Q: Which surface of the target does this binder cover?

A: The target is a 5-formyltetrahydrofolate cyclo-ligase from Hyphomicrobiales incertae sedis. The 64-residue minibinder lays two helices across a hydrophobic patch of strand, helix and loop residues, bordered by acidic side chains and the target's N-terminal segment. Every structure and outcome here is a computed prediction, with no binding measurement behind it.

Q: Here is the target: MKIALRSALPDAEAAAAATAAAAHAIQLLGDVKGKTVSLYMPIKGELDPAPLAVKLRTAGAIAALPRVTAGDEPMAFRAWLAGDPLDKGFGGIREPAASAPEVVPDIVLVPLAAFDRRGFRIGYGKGHFDRTLGPLARGQRPFLLGYAYALQEVEEVPRELHDVPLDAVVTETEIIHCNPARDGV

And here is the starting binder: QSRAELIEVYREAQNEFLRENRDKEAFADFLAFMDKVLEEDPNLTAETFRRKIDEYVAEFRARQ

This is the structural model for those sequences.
């Protein structure tokens, strides 16, 4: 499995970008007290949501992380409190313990390799998020927030019929409100 | 060479590749190539980066 890296940014620039993106995300999300927000554990090259996790905790949000389930099933989302143990999951990605309470997120941060302003994305690896977002969107659809570096924006992602668009993307430079429809904007 | 110039080369290459190739796995491989070039050469110029990208794309096209 190949994992695409968006940039080789120096550590200081990556940290500054993570701080700026966290500020944009808080501005976008507004009052998150009592809401469940699924984060992710970054792999190399992904924008680090850790600064956002701190801000969300301070604001009274409930953090969650995805956990890979059996085979090709959608991922489960499980509550994750600061200091809770993490298992080594699929591909070495840290995930919440199987015993952690399963939750239904209100907001889901979605890591990505590339995105466009319509909210379509190119993801990583084995398609765990792709298999998860469809079923999730058919239920009580959470707010789907792409979390990315600005350089990950492309003009147009190849779209498939059943692709679930993101609602917004936050980068270190801006908040992008996604519009998959082409009506005038 | 400035980081702004390297970023611009990178963004242009992303868009060019996607306009010509709709294969998401091939795009992920292309991103991995560009990231590796940037990582391996801290003194990379935009001219050299552009040249390496062109070579990769030419080789990719030859295998189509």
């Amino acid at each position: 499995m190949k994992i695409a890296l968006r940039s080789a940014l120096p550590d200081a620039e990556a940290a500054a970008a993570a701080t700026a993106a966290a500020a944009h995300a808080i501005q976008l999300l507004g009052d998150v007290k009592g809401k469940t927000v699924s984060l992710y554990m970054p792999i190399k090259g992904e924008l680090d949501p850790a600064p956002l996790a701190v801000k969300l905790r301070t604001a009274g949000a409930i953090a969650a992380l995805p956990r890979v389930t059996a085979g090709d099933e959608p991922m489960a989302f499980r509550a994750w409190l600061a200091g809770d143990p993490l298992d080594k999951g699929f591909g070495g990605i840290r995930e919440p313990a199987a015993s952690a309470p399963e939750v239904v997120p209100d907001i889901v941060l979605v890591p990505l390799a590339a995105f466009d302003r319509r909210g379509f994305r190119i993801g990583y690896g084995k398609g765990h998020f792709d298999r998860t977002l469809g079923p999730l969107a058919r239920g009580q659809r959470p707010f789907l927030l792409g979390y990315a570096y600005a350089l990950q924006e492309v003009e147009e992602v190849p779209r498939e019929l059943h692709d679930v668009p993101l609602d917004a993307v936050v980068t270190e430079t801006e908040i992008i409100h996604c519009n998959p429809a082409r009506d005038g904007v | 060479q400035s980081r702004a110039e390297l970023i611009e080369v990178y963004r242009e290459a992303q868009n060019e590749f996607l306009r010509e190739n709709r294969d998401k796995e091939a795009f992920a491989d292309f991103l991995a190539f560009m990231d590796k070039v940037l990582e391996e050469d801290p003194n990379l110029t935009a001219e050299t980066f552009r040249r390496k990208i062109d070579e990769y794309v030419a080789e990719f096209r030859a295998r189509q």

Where do they meet?

A: Binder Leu18 and Phe27 sit around target Ile122, while binder Tyr10, Arg11, Gln14 and Asn15 line the target stretch from Ala150 to Glu155. Binder Arg3, Arg19 and Lys24 form salt bridges with target Glu13, Glu155 and Asp163, respectively.

Q: Each trial mutates the running best, initially this binder. I can only afford variants that improve binding. Does p.Ala28Ser qualify?

A: It doesn't; predicted binding is flat. Ala28, in the binder's second helix, has no steady target contact, and serine only grazes target Ile122 and Gly123. The added hydroxyl seems to find no partner, and the starting design stays.

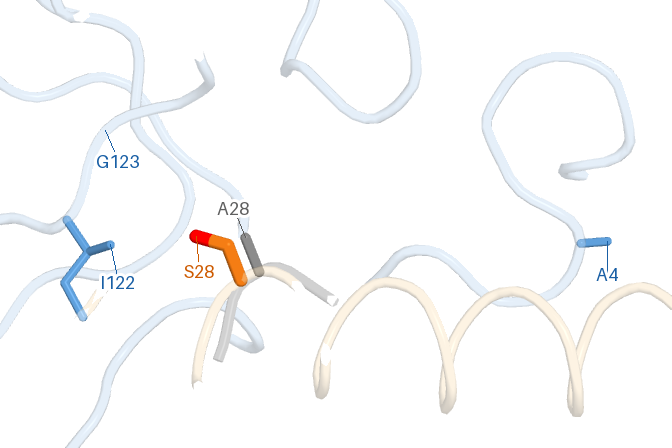
Binder p.Ala28Ser, with the old side chain gray, the new one orange, and target Ala4, Ile122 and Gly123 blue. Only one of the repeated predictions is pictured each time, with dashes for its possible hydrogen bonds; the text follows the consensus of the predictions, so the two can differ.

Q: How does p.Arg11Lys with p.Asp35Glu affect the thermodynamic favourability of binding?

A: It is predicted to go up, making this the running best. In the binder's first helix, Lys11 keeps arginine's contact with target Leu151 but loses its hydrogen bond to the Ala150 backbone. In the second, Asp35 only skims the target's N-terminal segment, whereas Glu35 rests against target Ile3, Ala4 and Leu5, hydrogen-bonds to the backbone there and forms a salt bridge with Arg6. Glutamate's extra reach plausibly helps, but neither mutation is tested alone.

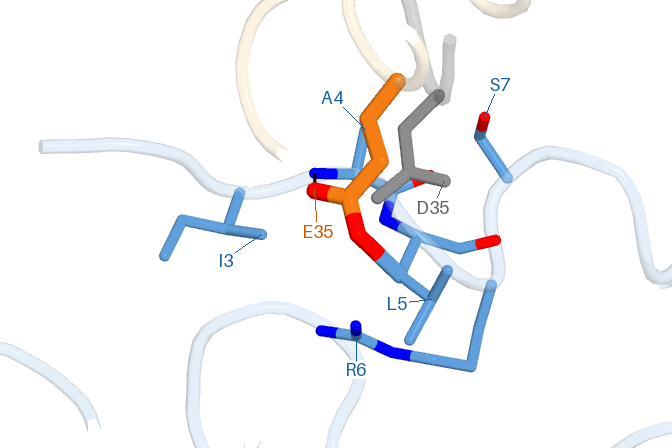
Binder p.Asp35Glu beside target Ile3 through Ser7.

Q: With p.Phe27Leu, would the binder hold on more firmly?

A: No, far less firmly, according to the prediction. Phe27, in the binder's second helix, lies against target Ala114 and Ile122. With leucine, the binder cannot be placed reliably, so there are no new contacts to interpret. The broad ring may fill space that leucine cannot.

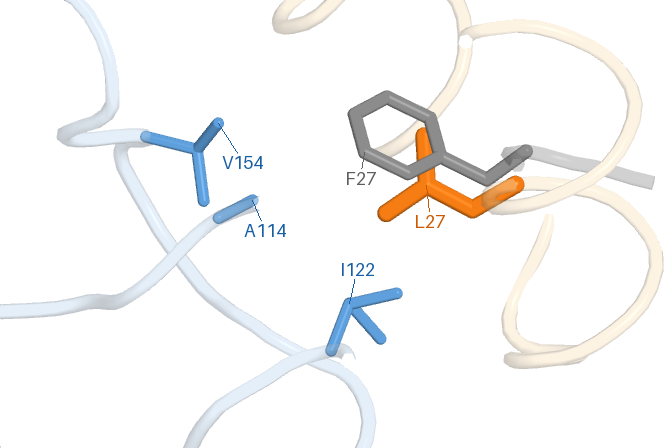
Binder p.Phe27Leu with target Ala114, Ile122 and Val154.

Q: Summarise the binding consequence of p.Leu6Phe.

A: Greatly enhanced binding is predicted, and this becomes the running best. Leu6, in the binder's first helix, makes no consistent contact, but phenylalanine reaches target Ile3 and Leu5. Binder Arg3 also gains contact with target Leu5 and a hydrogen bond to the Ala4 backbone, while binder Lys11 bonds to the backbone of target Glu153. The ring probably gives the target's N-terminal segment a hydrophobic surface to settle on.

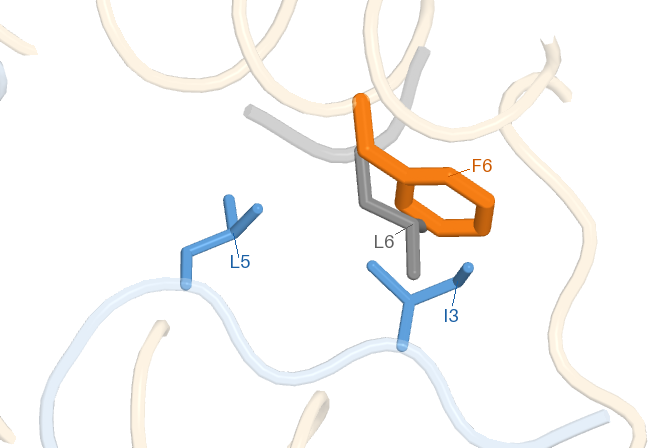
Binder p.Leu6Phe with target Ile3 and Leu5.

Q: Is binding enhanced by p.Phe27Leu together with p.Glu39Asp?

A: No, predicted binding is greatly diminished. Binder Leu27 keeps target Ile122 but loses Ala114. Farther along that helix, binder Glu39 touches target Ala8, bonds through its own backbone to target Lys2 and pairs with target Lys44; aspartate keeps only that salt bridge. Binder Leu18 and Lys24 also lose target Ile122. The earlier trial makes Leu27 a suspect, though aspartate may contribute.

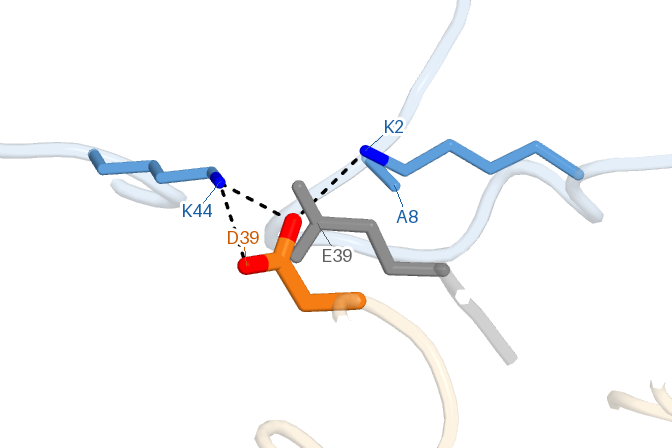
Binder p.Glu39Asp with target Lys2, Ala8 and Lys44.

Q: Does p.Gln14Met earn a place in my budget?

A: It doesn't; computed binding is about level, so Gln14 stays. This first-helix binder residue touches target Val154 and hydrogen-bonds to the Leu151 backbone. Methionine keeps only the Val154 contact. Its hydrophobicity, or a new bond from binder Arg22 to the backbone of target Arg159, may offset the loss.

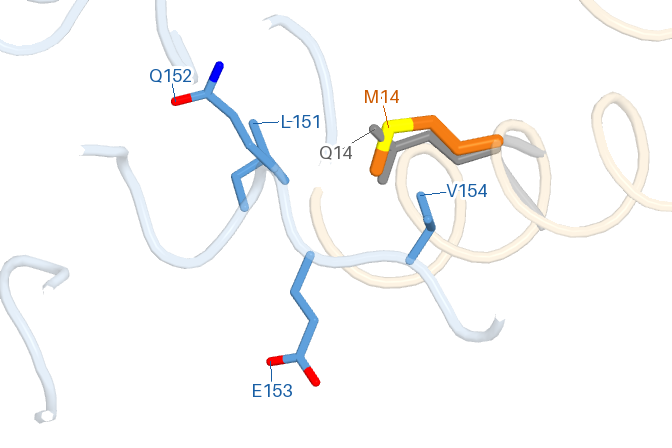
Binder p.Gln14Met beside target Leu151 through Val154.

Q: What does p.Arg22Phe do to the favourability of binding?

A: It goes down in the prediction. Arg22, in the loop between the two binder helices, leans on target Pro158. Phenylalanine adds target Glu156 and Val157, but binder Arg3 loses target Ala4 and Leu5, and binder Lys11 loses its bond to target Glu153. The local gain seems to come at a greater cost elsewhere.

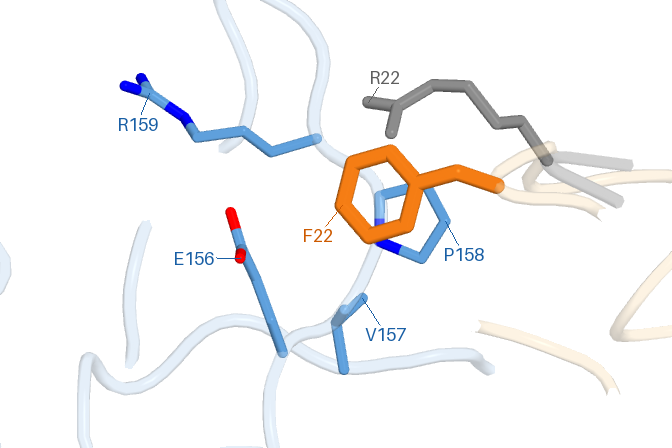
Binder p.Arg22Phe beside target Glu156 through Arg159.

Q: Would p.Arg3Val give a firmer hold?

A: No, the modelled hold is far weaker. Early in the binder's first helix, Arg3 bonds to the backbone of target Ala4 and lies against Leu5. Valine touches only target Ile3, and binder Lys11 and Glu35 lose bonds to the target backbone too. A short, nonpolar side chain cannot replace arginine's reach or hydrogen bonding, which may explain the drop.

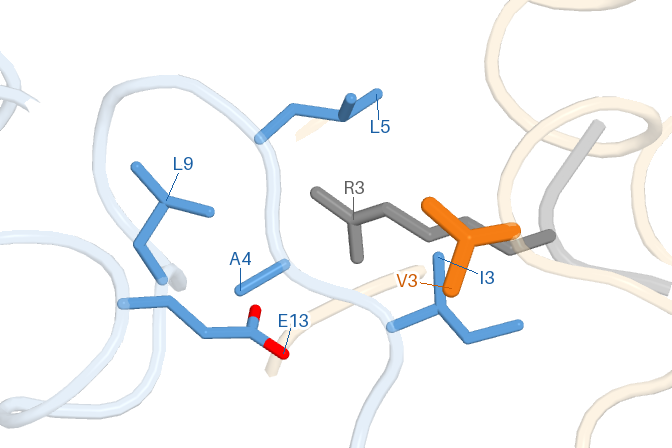
Binder p.Arg3Val with target Ile3, Ala4, Leu5, Leu9 and Glu13.

Q: Sum up what p.Glu39Tyr means for binding.

A: Reduced binding is expected. Binder Tyr39 still touches target Ala8, but the salt bridge to target Lys44 and the hydrogen bond to Lys2 disappear. A neutral ring seems a poor substitute for an acid near two lysines.

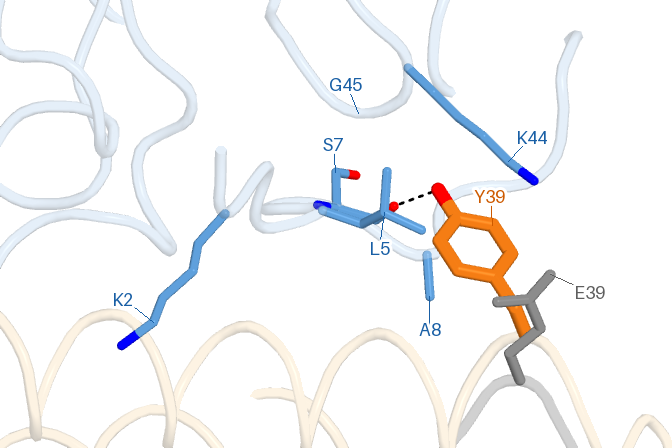
Binder p.Glu39Tyr with target residues including Lys2, Ala8 and Lys44.

Q: Does p.Leu18Met enhance binding?

A: No, computed binding is sharply diminished. Leu18, in the binder's first helix, nestles among target Ile122, Val154 and Pro158. Methionine keeps Pro158 but trades the other two for Val157, while binder Arg3 and Phe6 lose contacts with the target's N-terminal segment. Both side chains are hydrophobic, so leucine's branched shape probably matters.

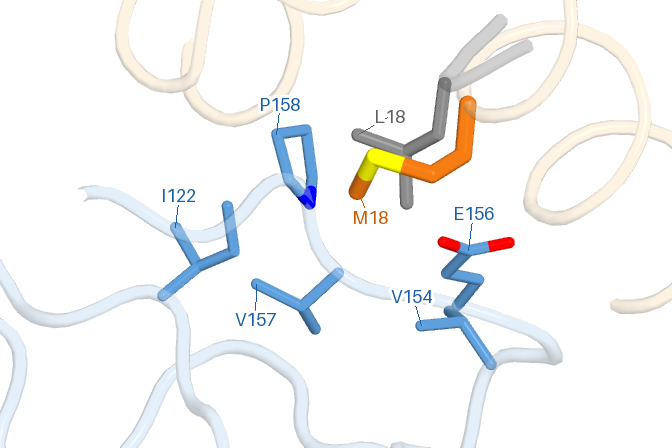
Binder p.Leu18Met with target Ile122, Val154, Glu156, Val157 and Pro158.

Q: Does p.Gln14Glu qualify for my budget?

A: It doesn't; predicted binding goes down. Binder Glu14 keeps target Val154 but loses the bond to the Leu151 backbone. The binder shifts, and its Phe6 and Tyr10 lose target Ile3 and Leu151, respectively. Since methionine gives up the same bond without a clear penalty, the likelier problem is negative charge beside an already acidic stretch of the target.

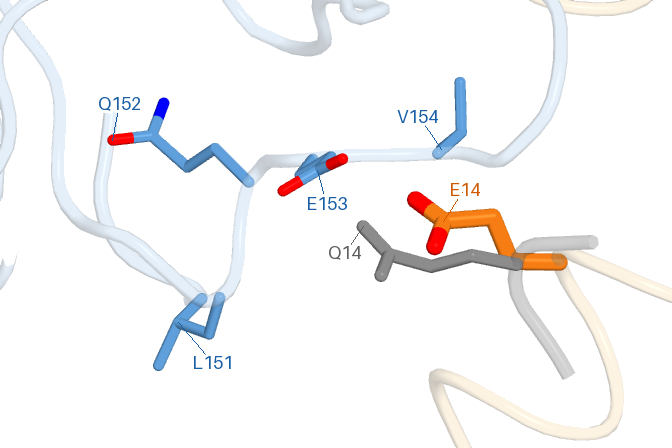
Binder p.Gln14Glu beside target Leu151 through Val154.

Q: How does the favourability of binding respond to p.Tyr10Phe?

A: It is predicted to fall. Either ring at this first-helix position contacts target Leu5 and Leu151, so the local contacts don't explain the result. Binder Arg3 loses target Leu5 and binder Lys11 loses its bond to target Glu153, suggesting an indirect role for the hydroxyl.

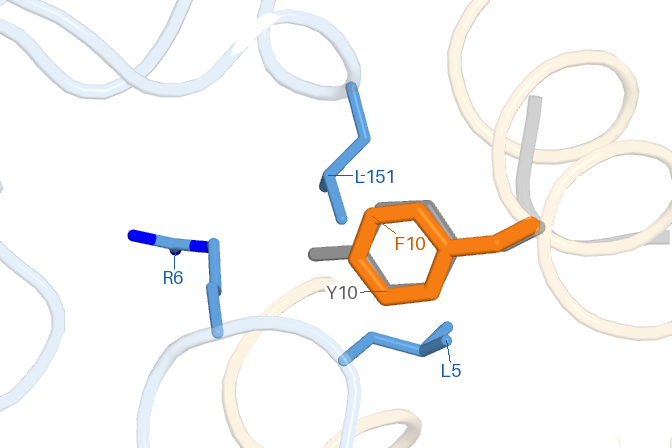
Binder p.Tyr10Phe with target Leu5, Arg6 and Leu151.

Q: Would a binder carrying p.Arg3Tyr and p.Glu39Asp grip more firmly?

A: No, much less firmly in the prediction. Binder Tyr3 touches target Leu5 and Leu9 but lacks arginine's bond to the Ala4 backbone. Binder Asp39 forms salt bridges with target Lys2 and Lys44, yet loses Ala8 and the backbone hydrogen bond. Binder Leu18 also loses target Ile122. As with valine, losing Arg3 may be costly, but this trial cannot separate the two mutations.

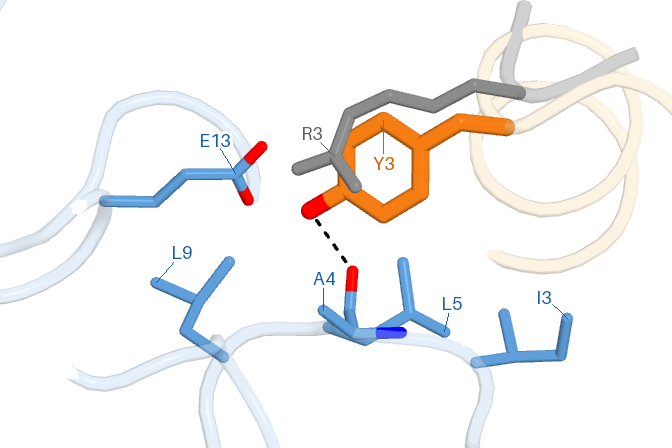
Binder p.Arg3Tyr with target Ile3, Ala4, Leu5, Leu9 and Glu13.

Q: In brief, what is the consequence of p.Phe6Val?

A: Greatly reduced predicted binding. Where binder Phe6 meets target Ile3 and Leu5, valine finds no lasting contact. The binder shifts, and its Arg3 leaves target Ala4 and Leu5 for Pro10 and Glu13. With leucine also falling short, this position appears to need size as well as hydrophobicity.

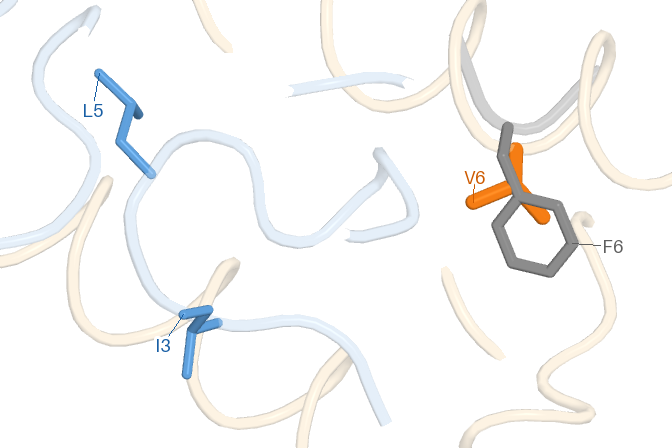
Binder p.Phe6Val with target Ile3 and Leu5.

Q: Is binding enhanced by p.Ala28Leu?

A: Yes, predicted binding is enhanced, and this becomes the running best. Binder Leu28 reaches target Ile122 and Tyr124, where alanine has no steady contact. Covering more hydrophobic surface, which serine cannot do, apparently outweighs the losses: binder Lys11's bond to target Glu153, binder Leu31's contact with target Ala113, and binder Glu35's salt bridge with target Arg6.

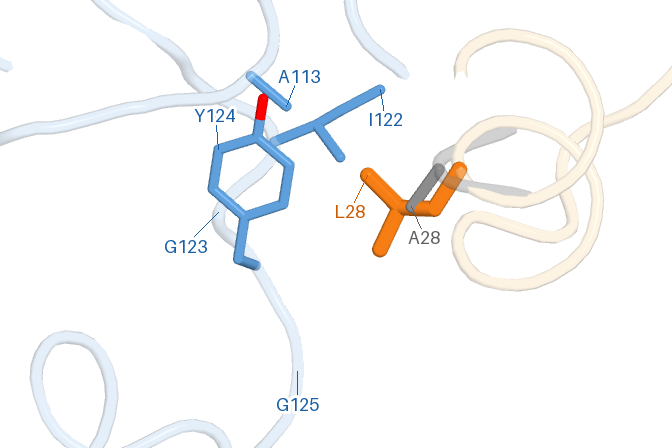
Binder p.Ala28Leu with target Ala113 and Ile122 through Gly125.

Q: Is p.Ile7Phe with p.Leu28Phe worth my budget?

A: It isn't; modelled binding drops steeply. In the binder's first helix, Ile7 touches target Leu5, whereas Phe7 meets target Leu151 instead. Binder Phe28 keeps target Tyr124 but loses Ile122. The rings may fit poorly where aliphatic side chains sit well, though either mutation could account for the drop.

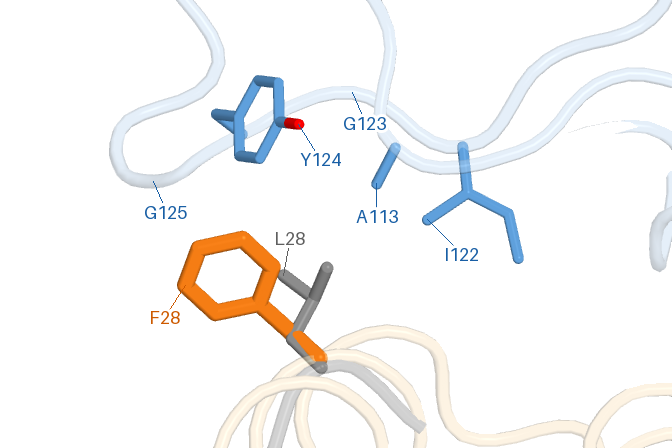
Binder p.Leu28Phe with target Ala113 and Ile122 through Gly125.

Q: How is the favourability of binding affected by p.Glu25Arg?

A: It is essentially unaffected in the prediction, so the running best stands. Glu25, in the binder's second helix, only brushes target Gly125, and arginine makes no stable contact. The position is probably too peripheral for a charge reversal to matter.

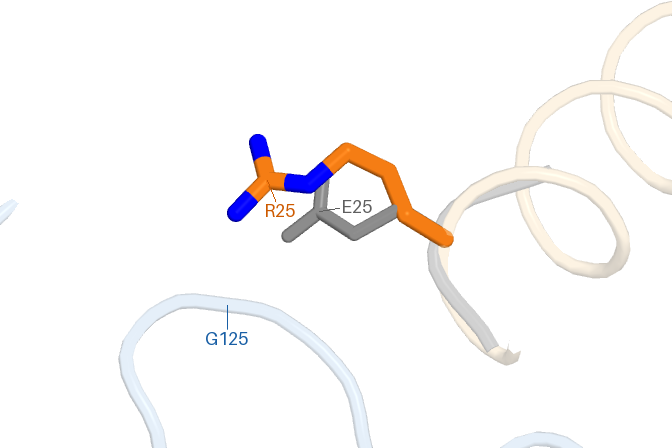
Binder p.Glu25Arg with target Gly125.

Q: Which design is best overall?

A: The one carrying p.Leu6Phe, p.Arg11Lys, p.Ala28Leu and p.Asp35Glu. It is predicted to bind far better than the start, with a confidently modelled interface.

Its sequence is: QSRAEFIEVYKEAQNEFLRENRDKEAFLDFLAFMEKVLEEDPNLTAETFRRKIDEYVAEFRARQ

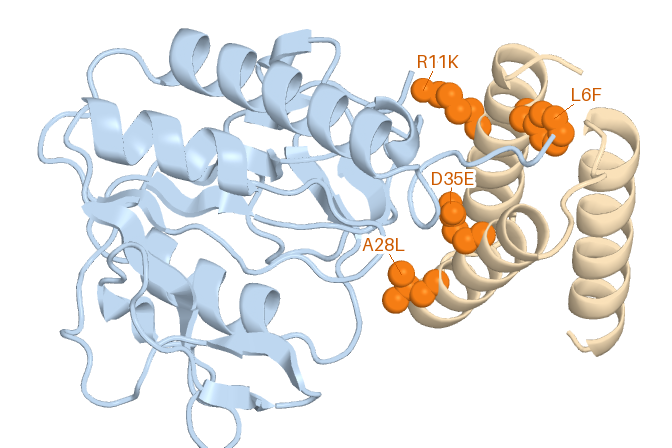
The final complex, with the target pale blue, the binder pale orange and the side chains that differ from the start as orange spheres.

Q: What does this target want from a binder?

A: The predictions favor well-fitted hydrophobic side chains in two places. Around target Ile122, they favor binder Leu18, Phe27 and Leu28. At the target's N-terminal segment, they favor a large ring at binder position 6, with Ile7 and Tyr10 also meeting target Leu5, and a long hydrogen-bond donor, binder Arg3, reaching the backbone of target Ala4.

Polar contacts surround these patches. Binder Glu39 pairs with target Lys44, and binder Glu35, adopted together with Lys11, ends up bonded to target Ser7. Binder Gln14 bonds to the target backbone, though methionine does about as well. Binder Asn15 and Arg19 engage target Glu155, and binder Lys24 pairs with target Asp163, but no trial tests them.

In the binder, the predictions disfavor smaller side chains at 6 or 27, valine at 3, methionine at 18, negative charge at 14, removal of the Tyr10 hydroxyl, phenylalanine at 22 and tyrosine at 39. They favor extra contact that leaves both hydrophobic patches engaged.